# Mutating a minibinder against an AraC family regulator

The target is an AraC family transcriptional regulator from Bacillota, possibly just one domain of it.

Target sequence: MLKSMNEALDYIEAHLDGEIDNKELERITGTSIYHIRRMFSFLSGMSLGEYIRNRKLSNATFDLQHEGMNVTETAFKYGYESVDGFSRAFREWSGINPSEVKKNNMLKAFPKLSFQLKIQV

Starting binder: MKLEIEISNGRTVNFEKIREELEKYDSKEEVLDFFVIMAQVILEDPERVKRKRKKMEKVVENENIDAETLREIVMEALKEIVAQ

In silico complex, binder last:
């Protein structure tokens, strides 16, 4: 299950710029979305929704800093319905507006998670 | 025997944290559900999880056990799974 949980995180990462399908997560892990969310919350200490949001904003920071993407392109890449909604979420997460990312040369990152099981005798 | 689930953000989950989480549950159903979740995490084998679940369900059904006692039984069952 930890292997399949890590595979679910890889799927999420590959689809941050698209739709994350709950049925695909269930296929990967062999359990319900309810149990996936409970396992993730217990193991990681944060909700799956919060994790996904932070990963999107972290990747958005990279795109704005390094890939030459404008704020509008970045907002829609990560599934926001409006530039204003994206900008508010980004500001709440990072403390600055998306338009200020290059100017400040400050990178905020929220790293991808992975799980490892260790058993000591 | 020590169990450690390491998360790349520096968080670890051990038997102490598992016990703390179990103590949040007031009903036998919640305790059993958590047992199944943890067995899935440790075993990574659906058929073994199914067998462990059926065995635990019989314990719940055949005993006049309160949730507190069931939590202790679950902790011991998880330790046995890890010791394999």
């Amino acid at each position: 299950m930890l292997k399949s949980m890590n595979e679910a995180l890889d799927y999420i990462e590959a689809h941050l710029d698209g739709e994350i399908d709950n049925k695909e997560l269930e296929r990967i892990t062999g359990t319900s979305i309810y149990h996936i969310r409970r396992m993730f919350s217990f193991l990681s200490g944060m909700s799956l929704g919060e994790y996904i949001r932070n990963r999107k904003l972290s990747n958005a920071t990279f795109d704005l800093q390094h890939e030459g993407m404008n704020v509008t392109e970045t907002a829609f890449k990560y599934g926001y319905e409006s530039v204003d909604g994206f900008s508010r979420a980004f500001r709440e997460w990072s403390g600055i507006n998306p338009s200020e990312v290059k100017k400040n040369n400050m990178l905020k990152a929220f790293p991808k998670l992975s799980f490892q099981l260790k058993i000591q005798v | 025997m020590k169990l450690e689930i390491e998360i790349s953000n520096g968080r670890t989950v051990n038997f102490e944290k598992i016990r703390e989480e179990l103590e949040k549950y007031d009903s036998k159903e919640e305790v059993l559900d958590f047992f199944v979740i943890m067995a899935q995490v440790i075993l990574e084998d659906p058929e073994r999880v199914k067998r462990k679940r059926k065995k635990m369900e019989k314990v719940v059904e055949n005993e006049n056990i309160d949730a507190e006692t069931l939590r202790e039984i679950v902790m011991e069952a998880l330790k046995e799974i890890v010791a394999q």

Nothing here was measured in a lab: all structures and effects on binding are computed predictions.

## M38W+E44D

Q: The binder's M38 rests against target F42, and its E44 hydrogen-bonds to the backbone of target M1 and L2. What does M38W+E44D do?

A: Predicted affinity falls. D44 bonds to target S4 instead of that backbone. W38 still meets target F42, but binder F34 no longer does, perhaps displaced by the larger ring.

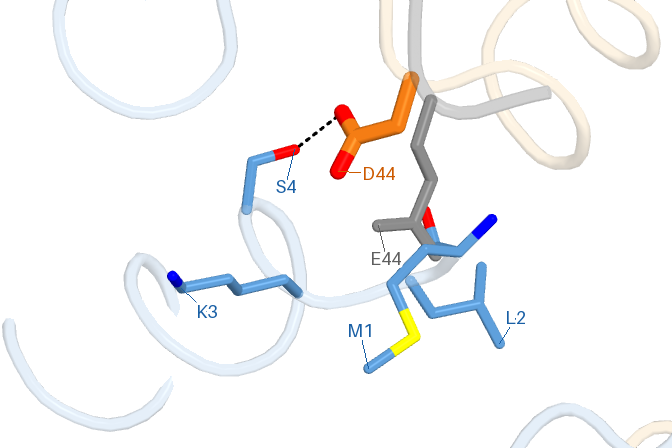
E44D near target M1, L2 and S4, with the old side chain gray, the new one orange and target residues blue. Each close-up shows one of several predicted models, with close polar atoms joined by dashes; only those that persist from model to model count as bonds in the text.

## I42H+E44Q

Q: Binder I42 grazes target L117, while E44 holds the target's N-terminal backbone. How does I42H+E44Q fare?

A: It is a large predicted loss, with no reliable placement of the binder. A polar histidine may suit the greasy surroundings poorly, though E44Q could contribute.

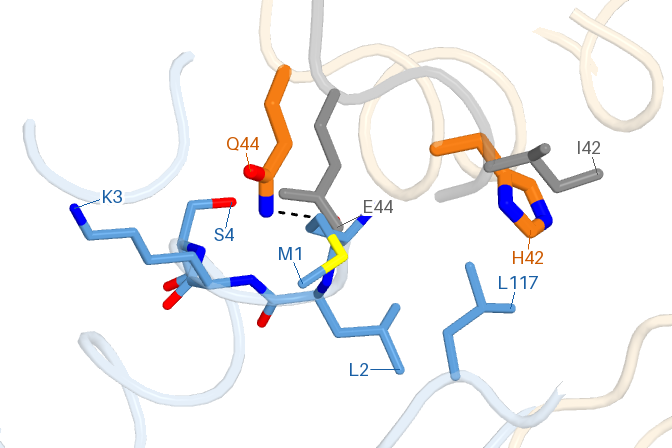
I42H and E44Q with target M1, L2 and L117.

## L3N+D33S

Q: L3, on the binder's first strand, touches target L117. D33, on its second helix, bonds to target H35 and forms a salt bridge with R38. What follows from L3N+D33S?

A: The modelled interaction gets much weaker, and the pose is uncertain. Removing either the hydrophobic side chain or the charge could be responsible.

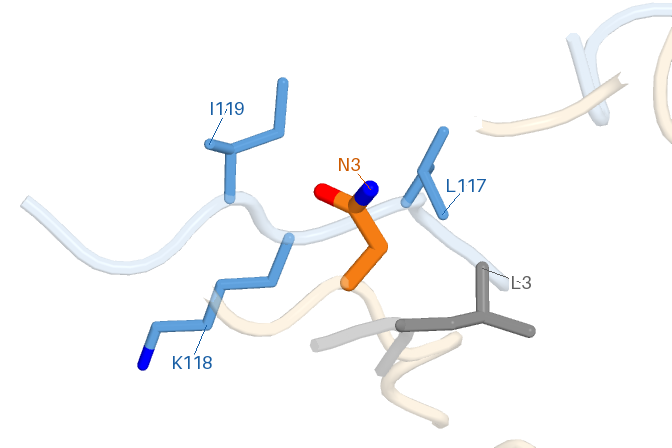
L3N beside target L117, K118 and I119.

## I5L+E6D

Q: Binder I5 nestles among target L2, L43 and L117. E6 pairs its backbone with target Q116 and salt-bridges to K118. What about I5L+E6D?

A: The pair is predicted to be strongly deleterious. D6 keeps its partners, but L5 retains only target L117, and binder E44 loses its bonds to the target backbone. Leucine branches farther from the backbone than isoleucine and probably fits this site less well.

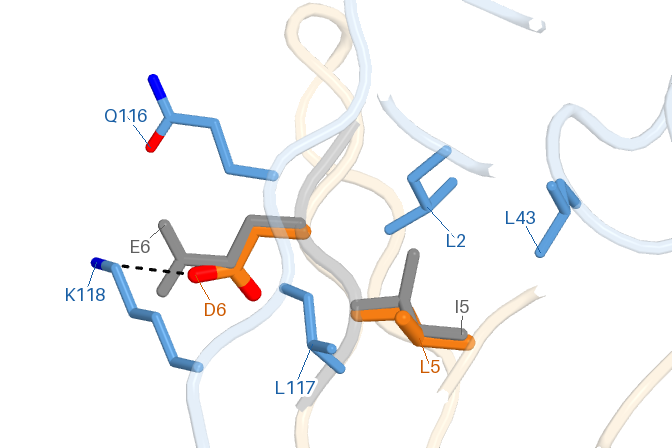
I5L and E6D with target L2, L43, L117 and K118.

## E6L+V82L

Q: Binder E6 has its salt bridge to target K118, and V82, on the last helix, contacts target I119. Where does E6L+V82L lead?

A: Predicted affinity holds steady, and the starting design remains the current lead. L82 still meets target I119, while L6 keeps the backbone pairing without the salt bridge, which seems dispensable.

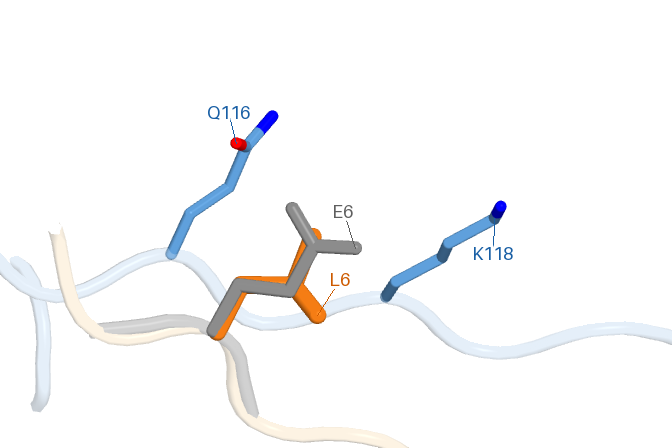
E6L opposite target Q116 and K118.

## K17A+I42Q

Q: Binder K17 brushes target F42, and binder I42 brushes target L117. What is the effect of K17A+I42Q?

A: The result is a predicted loss. A17 still skims target F42, but Q42 finds no lasting partner. Binder I5 loses target L117, and binder Q40 and E44 lose contacts with target M1. I42 may support its neighbors, which would also fit the histidine variant.

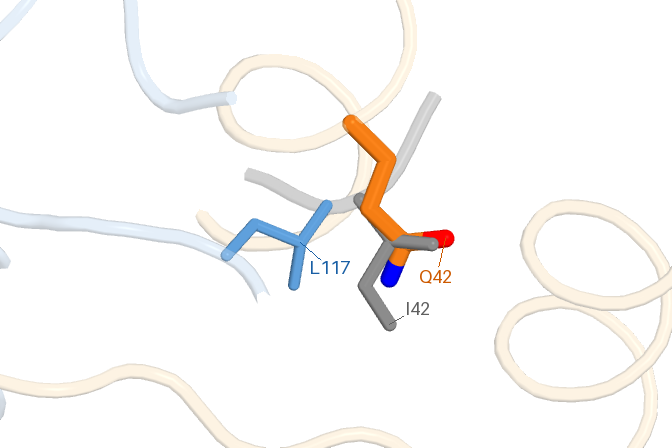
I42Q near target L117.

## M1S+Q40M

Q: The binder's M1 lies against target I119 and V121, and its Q40 against the target's own M1. How does M1S+Q40M compare?

A: Predicted affinity rises, making this variant the current lead. M40 keeps target M1 and adds H35 and M39, while S1 makes only glancing contact and binder E44 loosens its hold. A flexible hydrophobic side chain plausibly suits this methionine-rich patch, though neither mutation is tested alone.

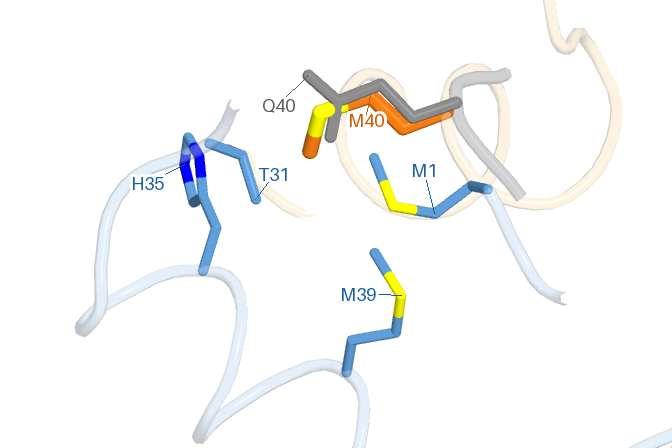
Q40M among target M1, H35 and M39.

## I5S+F34W

Q: Binder I5 sits among the target's leucines, and binder F34 leans on target F42. What comes of I5S+F34W?

A: Predicted affinity drops sharply, and no dependable complex emerges. Serine probably leaves the leucine cluster unfilled, and tryptophan may add crowding.

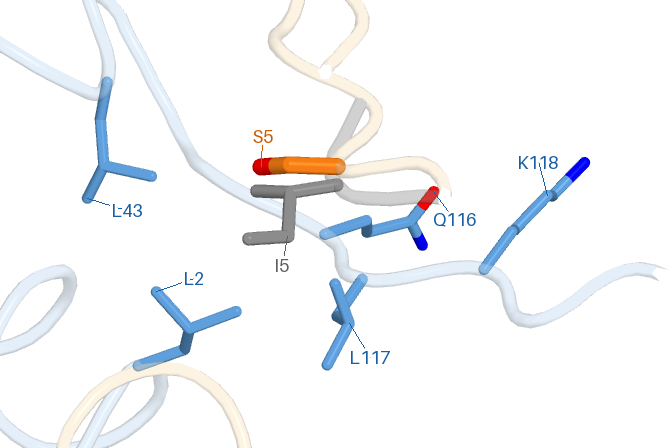
I5S with target L2, L43 and L117.

## E4T+I7V

Q: On the binder's first strand, E4 pairs with the backbone of target K118, and I7 contacts target L43, L113 and F115. What does E4T+I7V bring?

A: It brings a predicted gain and becomes the current lead, keeping M1S+Q40M. T4 preserves the pairing, and V7 touches target L113 and F115 but not L43. The contacts do not explain the gain, although threonine and valine both favor strands.

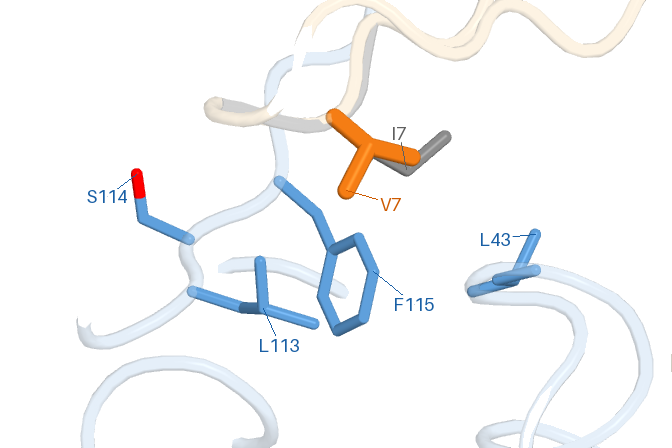
I7V with target L43, L113 and F115.

## K2E+E6L

Q: Binder K2 pairs with the backbone of target Q120, and E6 with that of Q116 while salt-bridging to K118. How does K2E+E6L do?

A: The change is predicted to be neutral. Both pairings survive, and L6 lies along target K118 without a salt bridge. Backbone bonding seems to matter more than charge here.

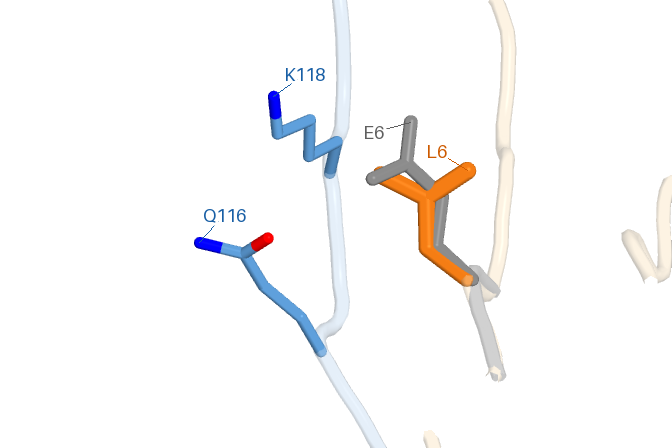
E6L alongside target Q116 and K118.

## K2I+V41W

Q: Binder K2 bonds to target Q120 through its backbone, and V41, on the second helix, touches target L2 and M39. What happens with K2I+V41W?

A: The modelled interaction is about as strong as before. I2 stays paired, and W41 additionally reaches target M5 and L43. Among other shifts, binder L3 loses target L117 and binder Y25 loses target R38, possibly cancelling any benefit.

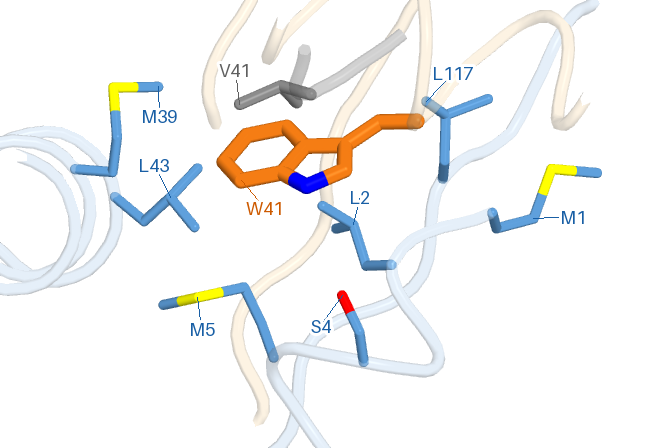
V41W amid target L2, M5, M39 and L43.

## K2E+E44D

Q: In the current lead, binder K2 pairs with target Q120, and E44 only skims target M1 and K3. What does K2E+E44D change?

A: There is no clear predicted gain or loss. E2 keeps the pairing, and D44 bonds to the backbone of target M1. This tolerance hints that M38W drove the earlier M38W+E44D loss, though the background differs.

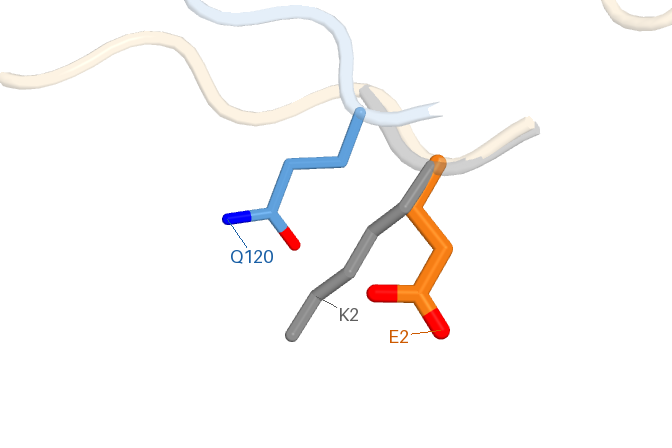
K2E across from target Q120.

## F34M+V41M

Q: Binder F34 meets target F42, and binder V41 meets target L2 and M39. How does F34M+V41M turn out?

A: The modelled interaction gets weaker. M34 leaves target F42 and just grazes R38, while M41 trades target L2 for F42 and L43. Since position 41 accepted tryptophan, the missing aromatic ring at 34 is the likelier cause.

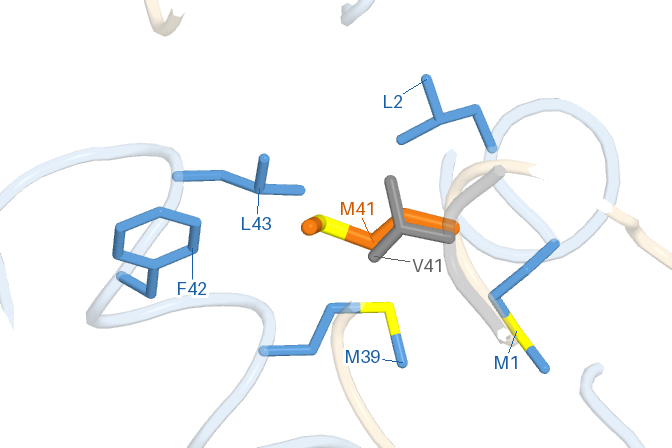
V41M with target L2, M39, F42 and L43.

## I5T+E44M

Q: Binder I5 contacts target L2, L43 and L117, and E44 lightly touches the target's N-terminus. What results from I5T+E44M?

A: A large predicted loss follows, and the binder's position is unresolved. Threonine branches like isoleucine but probably pays for putting a hydroxyl among leucines. E44M may add to the cost.

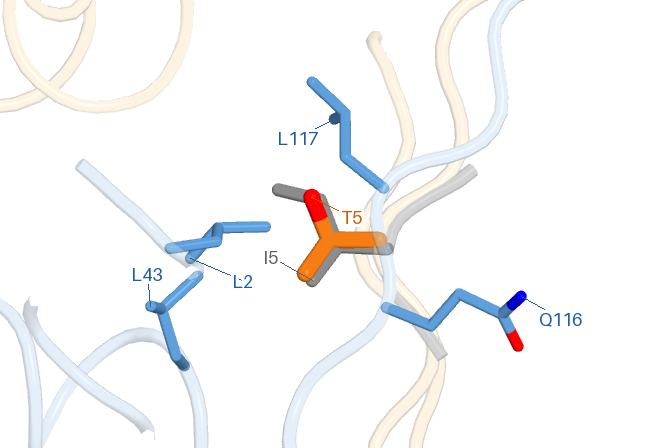
I5T near target L2, L43 and L117.

## K2E+T12I

Q: Binder K2 pairs with target Q120, while T12, on the second strand, has no persistent target partner. What about K2E+T12I?

A: Predicted affinity is essentially unchanged. E2 maintains the backbone bond and I12 stays off the target, so neither side chain appears important to the interface.

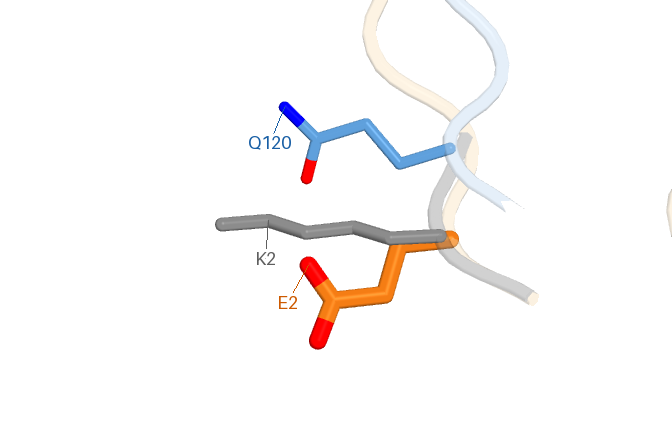
K2E next to target Q120.

## S8I+R11I

Q: Binder S8, in the loop after the first strand, hydrogen-bonds to the backbone of target K112 and S114. Binder R11 does likewise with target F42 and L43. How does S8I+R11I fare?

A: It is predicted to be highly deleterious. I8 keeps its backbone pairing with target S114 and I11 touches target S44, but isoleucine cannot make side-chain hydrogen bonds. Target backbone groups are probably left unsatisfied.

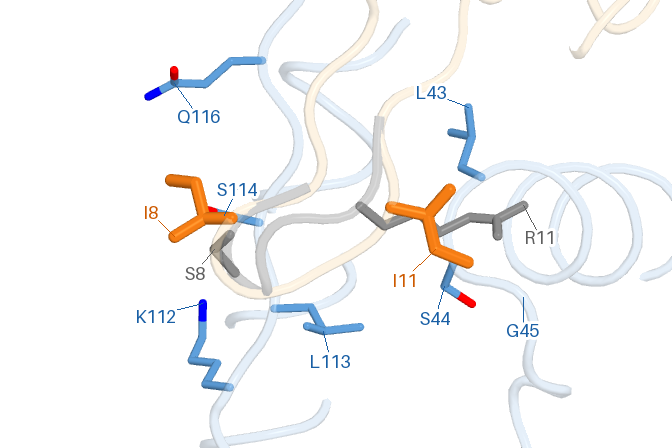
S8I and R11I with target L43, S44, K112 and S114.

## I5F+D33N

Q: Binder I5 occupies the target's leucine cluster, and D33 now bonds to target Y34 and salt-bridges to R38. What does I5F+D33N do?

A: Predicted affinity falls steeply. F5 touches the same leucines, but N33 loses both polar links, and binder M40 parts from target M1 and M39. The lost charge, which would also fit D33S, or the ring's bulk may be to blame.

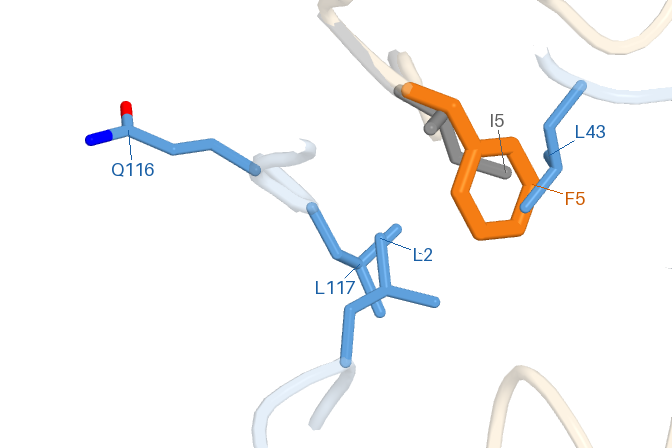
I5F among target L2, L43 and L117.

## T4V+F34E

Q: Binder T4 pairs with target K118, and binder F34 rests on target F42. What is the outcome of T4V+F34E?

A: The variant shows a predicted loss. V4 stays paired and E34 gains a salt bridge to target R38, but binder positions 34 and 21 both lose target F42. The new charge pair apparently cannot replace aromatic packing.

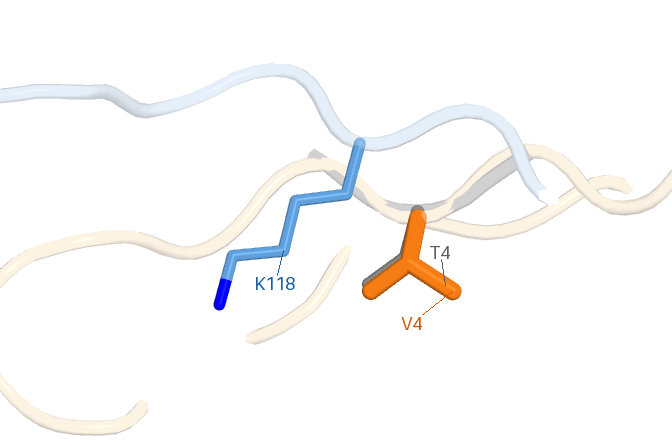
T4V beside target K118.

## T4E+I5V

Q: Binder T4 bonds to the backbone of target K118, and I5 touches target L2, L43 and L117. How does T4E+I5V compare?

A: It is predicted to be neutral. E4 keeps the pairing, and V5 holds target L2 and L43 while swapping L117 for F115. Valine, like isoleucine, is hydrophobic and beta-branched, a combination that leucine, phenylalanine, serine and threonine lack. The tolerated return to E4 hints that I7V mattered more in E4T+I7V.

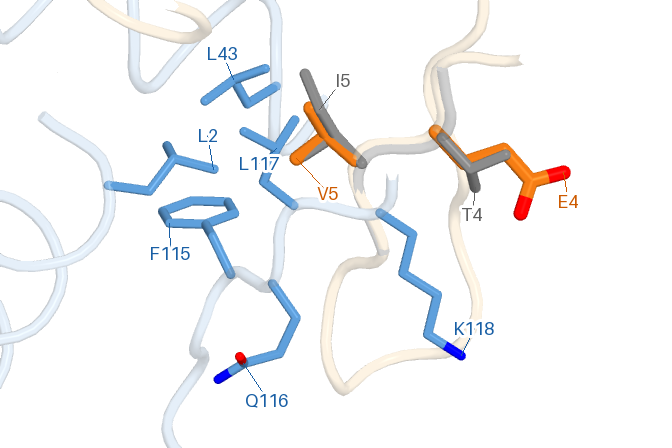
T4E and I5V with target L2, L43, F115 and K118.

## The final design

The best design carries M1S+E4T+I7V+Q40M. Its interface is modelled with confidence, and it is a large predicted gain over the start.

Final sequence: SKLTIEVSNGRTVNFEKIREELEKYDSKEEVLDFFVIMAMVILEDPERVKRKRKKMEKVVENENIDAETLREIVMEALKEIVAQ

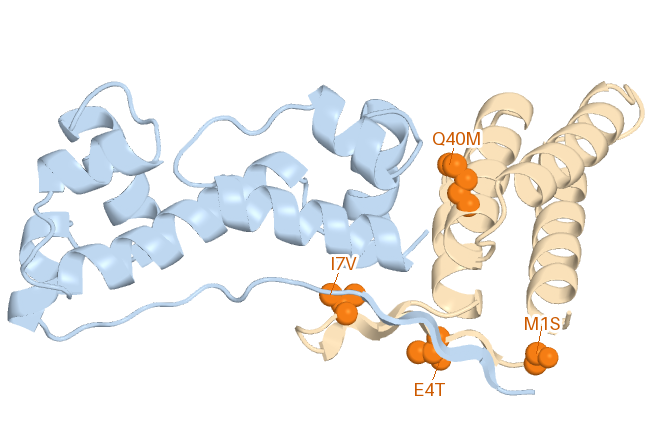
The final complex, with the target pale blue, the binder pale orange and the mutated side chains as orange spheres.

## What this target wants

Because mutations came in pairs, single-position preferences are inferences. The predictions favor a binder strand paired with target S114 through Q120. Binder positions 2, 4 and 6 bond through the backbone and accept varied side chains. Positions 3, 5 and 7 face hydrophobic target residues, with leucine at 3, isoleucine or valine at 5 and valine at 7 as the favored choices. Just beyond, S8 and R11 supply side-chain hydrogen bonds to the target backbone.

On the binder's second helix, the predictions favor an acidic residue at 33 for target R38, F34 and M38 against target F42, and methionine at 40 beside target M1, H35 and M39. Position 41 can take a larger hydrophobic residue, while 42 seems best kept nonpolar.

They argue against polar residues at binder positions 3, 5 and 42, leucine or an aromatic ring at 5, and greasy replacements for S8 and R11. Removing the charge at 33 or giving up F34 also looks costly, even in exchange for a new salt bridge.